# Shaping a minibinder against a DUF4412 protein

Our target is a DUF4412 domain-containing protein from the Flavobacteriaceae. The site we are looking at is a surface of beta strands and their adjoining loops, where aromatic and other hydrophobic side chains lie among charged ones.

Here is the target sequence, which may be one domain of the protein: MTKLVFYSMMFMPILLFTNSKEMGNNKAIFVDTDKIIQQNVSYQLPNENVLYQLKMKNGKQVTICMDKKEQYVVYRYGSKSKIELEYPAEKDASSFKKFEYSEYERGGGVQNAAMSLYYLAFTNKGIKYVVYDTYFSESDEANVGIMVLDESKNKETILKGLEKSTKGSLTKLKGKVKEGDELYD

And here is the starting design, a helical minibinder of 66 residues: MDEAEELFEFMRARFGGNPRFQRFEQIIERRMQAAASAKDPAAAREERLHILRMMRWFWRFNLRDQ

Co-folded model of the target and the binder:
């Protein structure tokens, strides 16, 4: 151990560390999961708006929720009775820095096919998750779901959603989270 | 051969008998021909880039797991 590291850690205010611990993120998550999932299929807490909701072909669902005072954003995935992933754990302003939003839009009349590609991405434990909501007007085809990208193994898994089950829009994250450069094509 | 034409030939070779691809193939063929006939080179290039994105989108979400 270096003496410099110990000096810096010894002089950090306990109040900041204690306040983070005292928020009880894990406890609040567990309590909310047990009660709210059984009564509210959107997983939203009473202080949240649902920005985006998508039902998966495997019977699970995705929600993107935001605090009504816009103090945090959160992704939730799970079954009717259980949230299986809630990301990020921190319900504060740092949550907005955990996501990337990217889009491609080509509007048009009869001569130009309209296409929309909307993506919200985050990385959790080295795995990149991309909520995708896409539409191509010329064939009237929508594709929605989650891409799971394990770049360490060069592996991609597509978890398909139900195209007509979406509520809200990923575009509500534009300007609230970091703009991503990738359109995953 | 440009990248859009290369990808289109690859997809036709691999998916040419697939009913899900046949409708999309007709759309791409029509758009490739329109791009080739365009009088404005910048518009033609932009259309080819869009066609490339259409094909990548279709392959990723409709054909890759087949």
């Amino acid at each position: 151990m270096t003496k410099l590291v110990f000096y810096s850690m010894m002089f950090m205010p306990i109040l900041l560390f204690t306040n983070s611990k005292e928020m009880g993120n894990n406890k609040a998550i567990f309590v909310d999961t047990d009660k709210i999932i059984q009564q509210n299929v959107s997983y939203q807490l009473p202080n949240e708006n649902v920005l985006y909701q998508l039902k998966m072909k495997n019977g699970k669902q995705v929600t993107i929720c935001m605090d009504k005072k816009e103090q945090y954003v959160v992704y939730r995935y799970g079954s009717k009775s259980k949230i299986e992933l809630e990301y990020p754990a921190e319900k504060d302003a740092s949550s907005f820095k955990k996501f990337e939003y990217s889009e491609y839009e080509r509007g048009g009349g009869v001569q130009n096919a309209a296409m929309s590609l909307y993506y919200l991405a985050f990385t959790n434990k080295g795995i990149k998750y991309v909520v995708y909501d896409t539409y191509f007007s010329e064939s009237d085809e929508a594709n929605v779901g989650i891409m799971v990208l394990d770049e360490s193994k060069n592996k991609e898994t597509i978890l398909k959603g139900l195209e007509k089950s979406t509520k809200g829009s990923l575009t509500k994250l534009k300007g609230k989270v970091k703009e991503g450069d990738e359109l995953y094509d | 051969m440009d990248e859009a034409e290369e990808l289109f030939e690859f997809m036709r070779a691999r998916f040419g008998g697939n009913p899900r691809f046949q409708r999309f193939e007709q759309i791409i063929e029509r758009r490739m021909q329109a791009a080739a006939s365009a009088k404005d080179p910048a518009a033609a290039r932009e259309e080819r880039l869009h066609i490339l994105r259409m094909m990548r989108w279709f392959w990723r979400f409709n054909l890759r797991d087949q």

The binder meets the site mainly through its third helix, with further contacts from its second helix and the loop at its end. Each variant is made from the best design so far, which we call the current lead, and is compared with it. All the structures and effects we discuss are predictions from a model, and none has been checked by experiment.

## Along helix 3 and into the tail

We begin with R56K, in helix 3, which is predicted to boost binding. The binder's arginine rests against the target's Asp185, and the lysine does the same. Both put a positive charge near an acidic residue, so the contacts don't explain the gain. Lys56 is carried forward in the current lead.

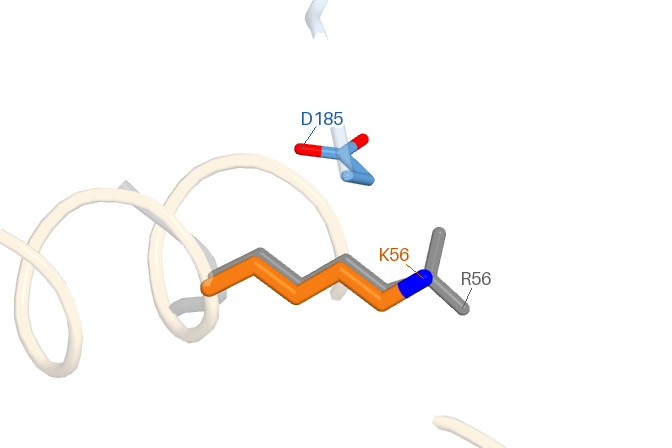
R56K beside the target's Asp185, with the old side chain in gray, the new one in orange and the target in blue. The close-ups each come from a single predicted structure, whose polar contacts are dashed; the discussion ignores those that don't recur across predictions.

Near the end of that helix, F61H ranks worse. The binder's Phe61 lies against the target's Tyr132, Asn143 and Met147, and its backbone forms a hydrogen bond with the target's Lys160. With histidine, the model cannot settle on a reliable arrangement. A smaller, more polar ring may suit this largely hydrophobic patch less well, and we keep phenylalanine.

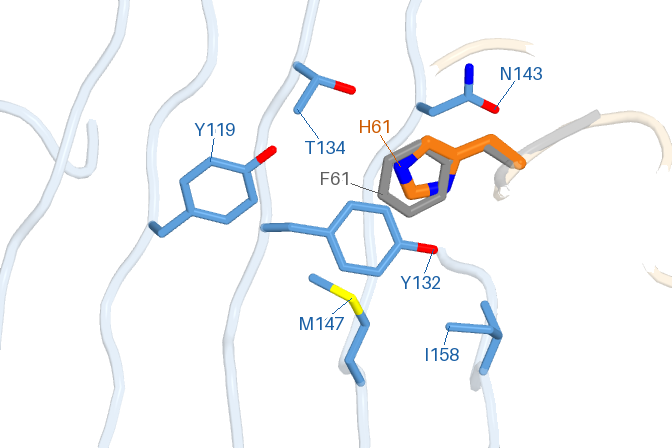
F61H among target residues including Tyr132, Asn143, Met147 and Ile158.

Toward the other end of the helix, we try H50F, and predicted affinity rises. The histidine makes a hydrogen bond to the target's Tyr104 and leans on its Arg106. Phenylalanine gives up that bond but touches both residues, and also reaches the target's Met115 and Phe136. Elsewhere, binder Arg20 gains a salt bridge to target Glu141, and binder Ile27 meets target Ser139. Broader nonpolar contact seems to be worth more here than the hydrogen bond. Phe50 joins Lys56 in the current lead.

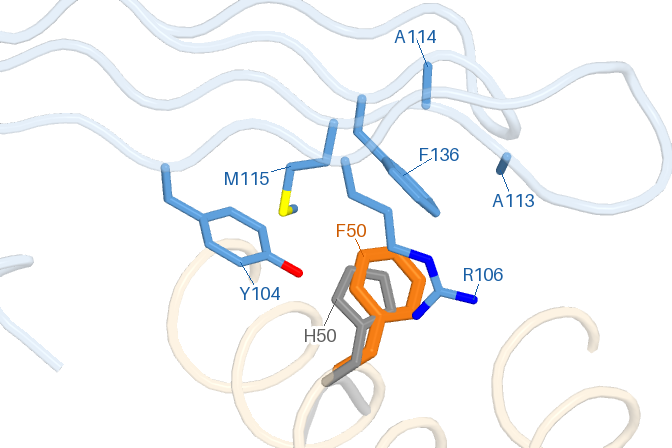
H50F with the target's Tyr104, Arg106, Met115 and Phe136.

In the loop after helix 3, R64K leaves the ranking about the same. Arginine lies along the target's Glu156, forming a salt bridge with it and a hydrogen bond to its backbone. Lysine keeps only the salt bridge, which suggests that the other interactions add little. The current lead retains Arg64.

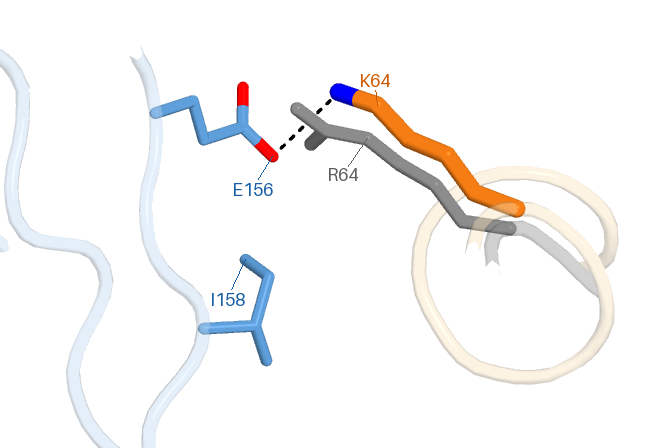
R64K near the target's Glu156 and Ile158.

## Around the target's Met115 and Phe136

Back at binder position 50, F50V is predicted to diminish binding. Where phenylalanine spans the target's Tyr104, Arg106, Met115 and Phe136, valine reaches only Arg106, probably because it is too short. The binder's Arg20 also loses its salt bridge to target Glu141 and sits near the like charge of target Lys160. New contacts from binder Phe24 to target Phe136, and from binder Phe61 to target Ile158, apparently fail to compensate.

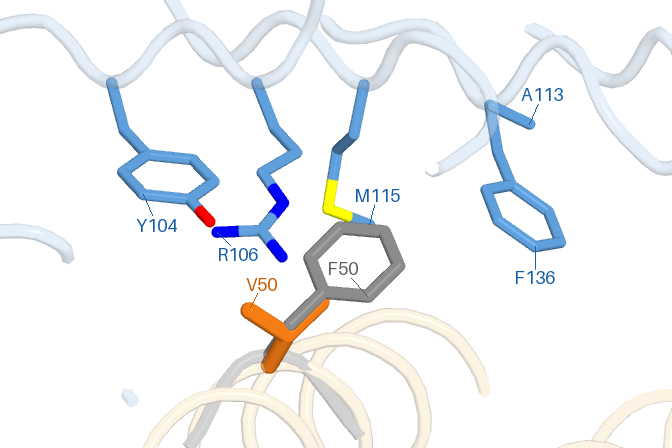
F50V facing the target's Tyr104, Arg106, Met115 and Phe136.

What about a larger ring? F50W ranks far lower than the current lead. Tryptophan still touches the target's Tyr104, Arg106 and Phe136, but trades Met115 for Ala113, while binder Phe61 picks up target Ile158. That modest exchange hardly explains so large a drop. One reading is that the double ring is too bulky to settle where phenylalanine does. Phe50 stays.

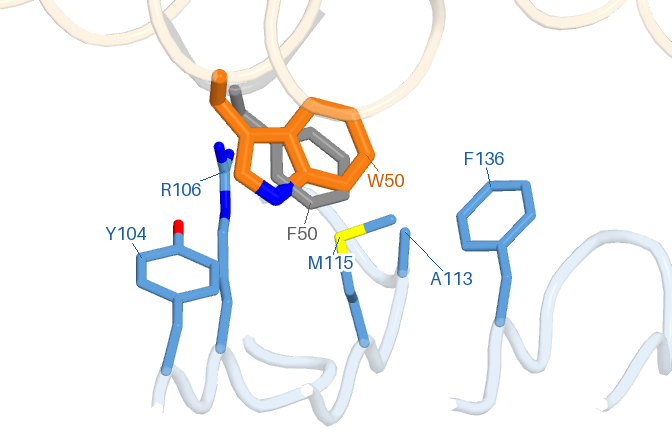
F50W with the target's Tyr104, Arg106, Ala113, Met115 and Phe136.

Over on helix 2, I27R makes predicted affinity fall sharply. Isoleucine nestles against the target's Phe136, Glu138 and Ser139, whereas arginine touches only Ser139, and the binder's Phe50 loses its own contact with Phe136. You might expect arginine to pair with Glu138, but no such salt bridge appears. A compact hydrophobic side chain seems a better neighbor for the target's aromatic ring, and we keep Ile27.

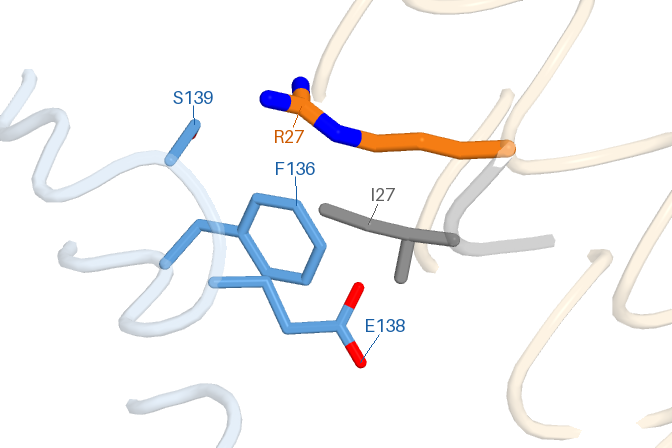
I27R beside the target's Phe136, Glu138 and Ser139.

## The strand surface and the target's C-terminal loop

F61Y adds a hydroxyl to the ring at the end of helix 3, and this variant ranks worse. Tyrosine preserves the contacts with the target's Tyr132, Asn143 and Met147. The backbone hydrogen bond to target Lys160 goes, a hydrogen bond to the backbone of target Tyr184 appears, and binder Arg60 comes against target Asp185. Perhaps the new bond does not repay the cost of taking a hydroxyl out of water, though the contacts leave the cause open.

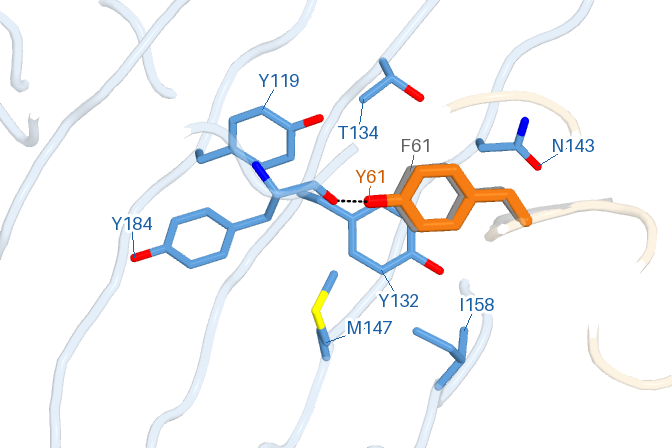
F61Y among target residues including Tyr132, Asn143, Met147 and Tyr184.

In the middle of helix 3, R53S is predicted to diminish binding greatly. The binder's Arg53 stretches over the target's Tyr104, Leu117 and Leu183 and forms a salt bridge with its Asp185. The serine variant has no dependable modelled placement, so we cannot describe its contacts. We can infer that so short a neutral side chain replaces neither the reach nor the charge of arginine.

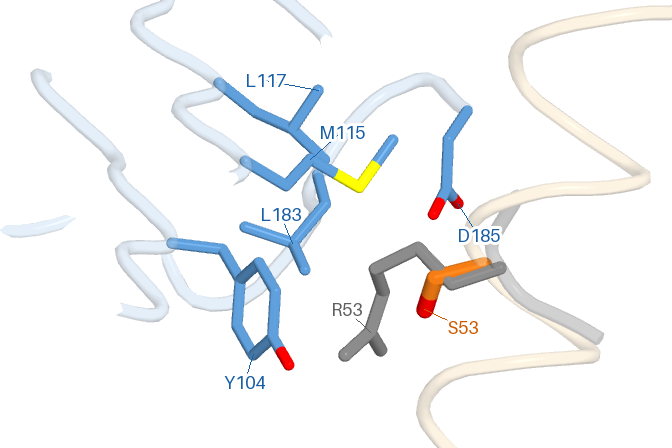
R53S with the target's Tyr104, Leu117, Leu183 and Asp185.

Next door, M54W ranks far worse. Methionine touches the target's Phe136, and tryptophan adds the target's Met115 and Glu138. But look at the rest of the binder: Ile27 loses target Phe136 and Ser139, and Arg53 loses target Leu117. The large ring appears to gain its contacts by displacing its neighbors, which is why we read the whole interface after each substitution.

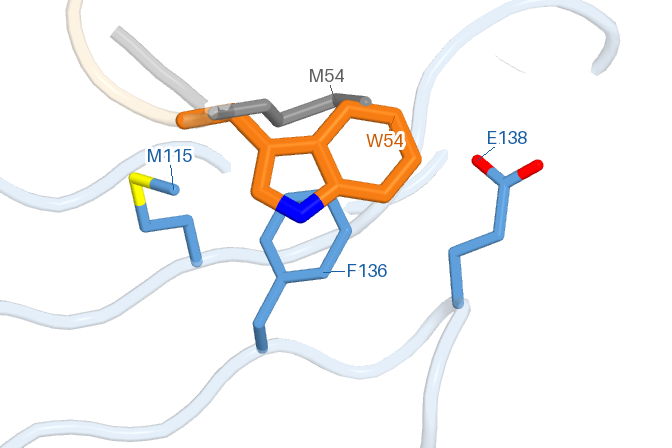
M54W facing the target's Met115, Phe136 and Glu138.

Now we reverse a charge with R53E, and predicted affinity falls steeply. Glutamate keeps contact with the target's Tyr104 but loses Leu117 and Leu183, and the salt bridge to Asp185 becomes a close approach of negative charges. Binder Arg20 also parts from target Glu141, and binder Ile27 from target Phe136. Taken with the serine result, this suggests that position 53 needs a long, positive side chain. The current lead still carries just H50F+R56K.

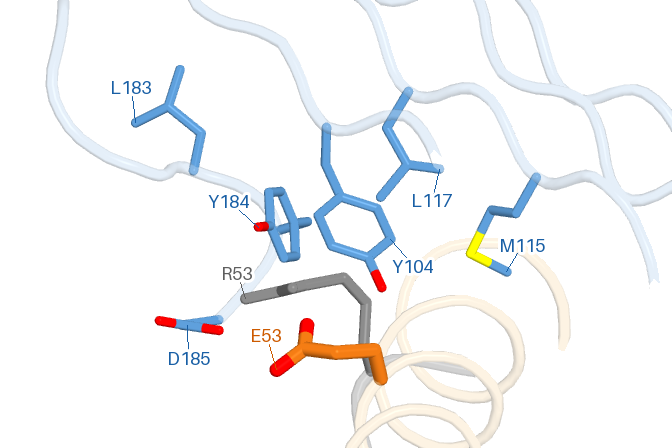
R53E near target residues including Tyr104, Leu117, Leu183 and Asp185.

Returning to position 54, M54I ranks higher. Isoleucine keeps methionine's contact with the target's Phe136 and adds its Met115, while binder Phe61 gains target Ile158. Tryptophan reaches Met115 too, so that contact alone cannot be the explanation. More likely, a compact branched side chain fills the space without crowding its neighbors. The current lead becomes H50F+M54I+R56K.

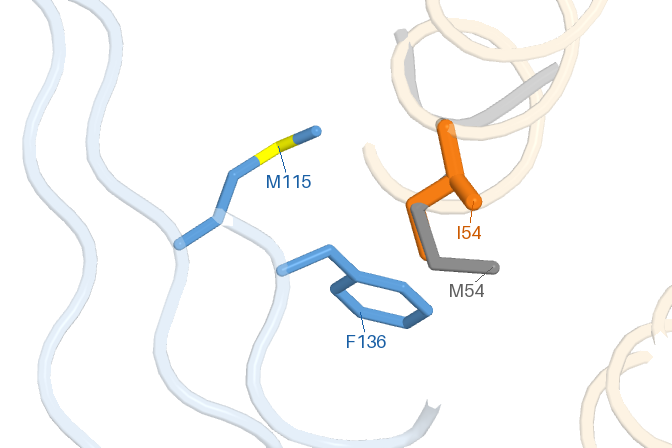
M54I beside the target's Met115 and Phe136.

One turn along the helix, W57Q is predicted to diminish binding. The binder's Trp57 covers the target's Met115, Thr134, Phe136, Glu141 and Asn143, with a hydrogen bond to Thr134. Glutamine instead touches target Leu117 and forms a hydrogen bond with target Tyr119.

The changes spread from there. Binder Arg60 meets target Ile158 and binder Asn62 hydrogen-bonds to target Glu141, but binder Arg20 loses its salt bridge to that glutamate and binder Phe61 loses target Met147. Scattered new contacts seem a poor exchange for a broad aromatic surface, and Trp57 remains.

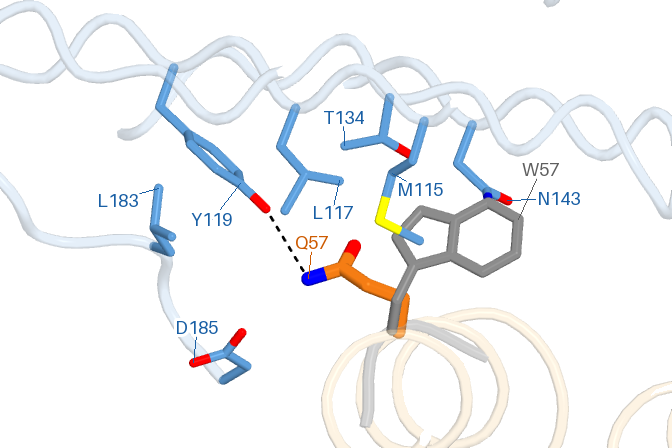
W57Q among target residues including Met115, Leu117, Tyr119, Thr134 and Asn143.

## The rim near the target's Arg106 and Gln111

Early in helix 3, E47Q leaves predicted affinity essentially unchanged. The glutamate forms a salt bridge with the target's Arg106, while glutamine makes no lasting contact with the target. However, the binder's neighboring Glu46 now pairs with Arg106, which may be why removing the charge costs so little. The substitution is not carried forward.

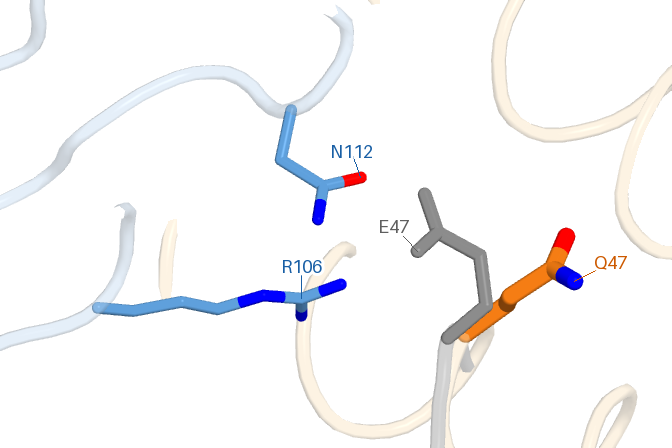
E47Q near the target's Arg106 and Asn112.

On helix 2, A34V ranks about level with the current lead. Alanine has no consistent contact with the target, and valine only grazes the target's Gln111. This position probably lies too far out for a little extra hydrophobic bulk to matter, and we stay with alanine.

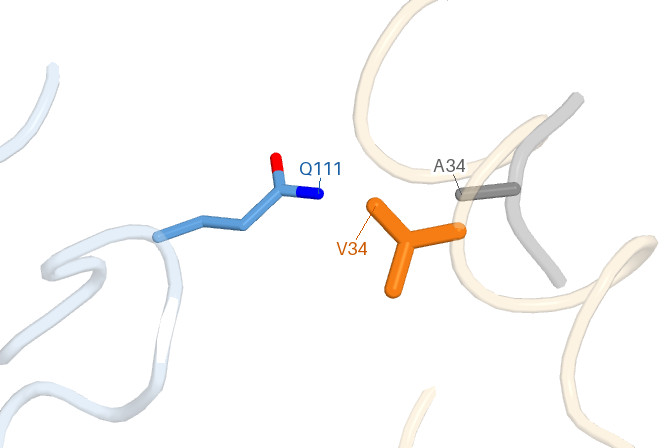
A34V with the target's Gln111.

## The patches at either end of helix 3

With F61L, predicted affinity falls. In the current lead, Phe61 contacts the target's Tyr132, Asn143, Met147 and Ile158, and leucine holds on to only Tyr132 and Asn143. Being hydrophobic is apparently not enough. Since histidine and tyrosine also rank lower here, the patch seems to favor a ring that is both broad and nonpolar.

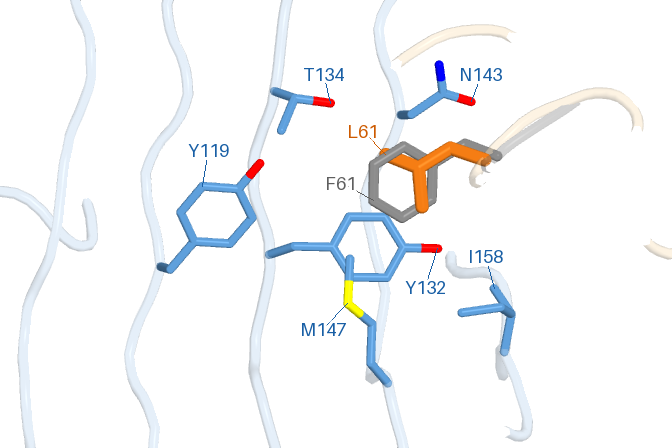
F61L among target residues including Tyr132, Asn143, Met147 and Ile158.

Midway between the two patches, I54P ranks far lower. Isoleucine sits against the target's Met115 and Phe136, while the proline variant yields no trustworthy bound arrangement. Proline lacks the backbone hydrogen that a helix uses for its internal bonding, so it plausibly distorts the very helix that carries most of the interface. We keep Ile54.

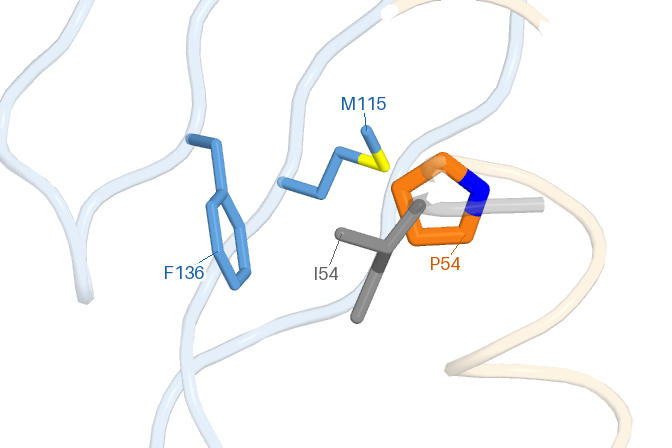
I54P, with the variant laid onto the earlier design's pose, beside the target's Met115 and Phe136.

We try F50V again, now with Ile54 in place, and it ranks worse than the current lead. Here phenylalanine contacts the target's Tyr104, Arg106 and Met115, and valine once more reaches only Arg106. Seeing the same result in both backgrounds strengthens the inference that valine is too small for this patch.

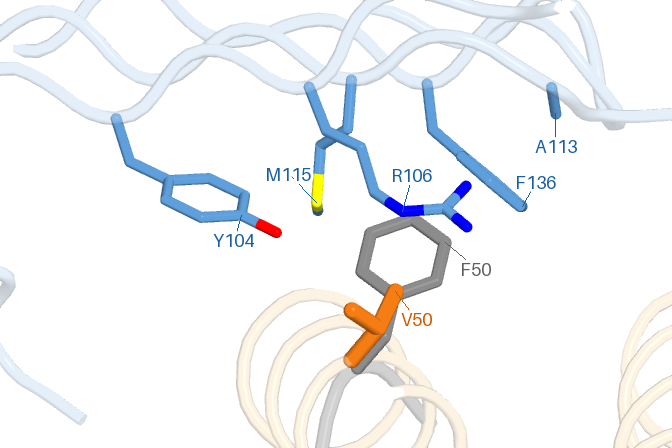
F50V with the target's Tyr104, Arg106, Ala113, Met115 and Phe136.

## The interface as a whole

The best design overall is H50F+M54I+R56K. It ranks far better than the starting design, and its interface is predicted with confidence.

Here is its sequence: MDEAEELFEFMRARFGGNPRFQRFEQIIERRMQAAASAKDPAAAREERLFILRIMKWFWRFNLRDQ

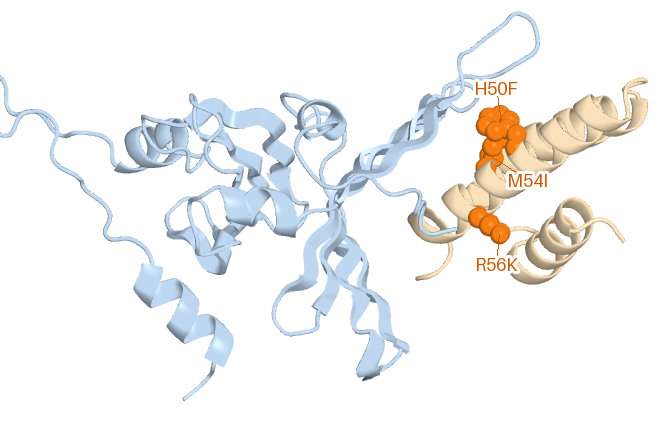
The whole final complex, with the target in pale blue, the binder in pale orange and the side chains of H50F+M54I+R56K as orange spheres.

So what does this target want from a binder? The predictions favor a helix that lays a row of well-fitted hydrophobic side chains across the strands. That means phenylalanine at binder position 50 against the target's Tyr104, Arg106 and Met115, and compact isoleucine at 54 against its Met115 and Phe136. It also means tryptophan at 57, hydrogen-bonded to the target's Thr134, and phenylalanine at 61 by its Tyr132 and Met147. From helix 2, the binder's Ile27 adds nonpolar cover over target Phe136.

Around that row, the predictions favor positive side chains facing the target's acidic residues, most clearly binder Arg53, which combines nonpolar contact with a salt bridge to target Asp185. Lysine is preferred to arginine at binder position 56, either serves at 64, and positions 34 and 47 tolerate the modest changes tried.

What the predictions disfavor in the binder is tryptophan at 50 or 54, valine at 50, glutamine at 57, and a smaller or more polar residue at 61. They also argue against arginine at 27, a short or acidic side chain at 53, and proline in the middle of the binding helix.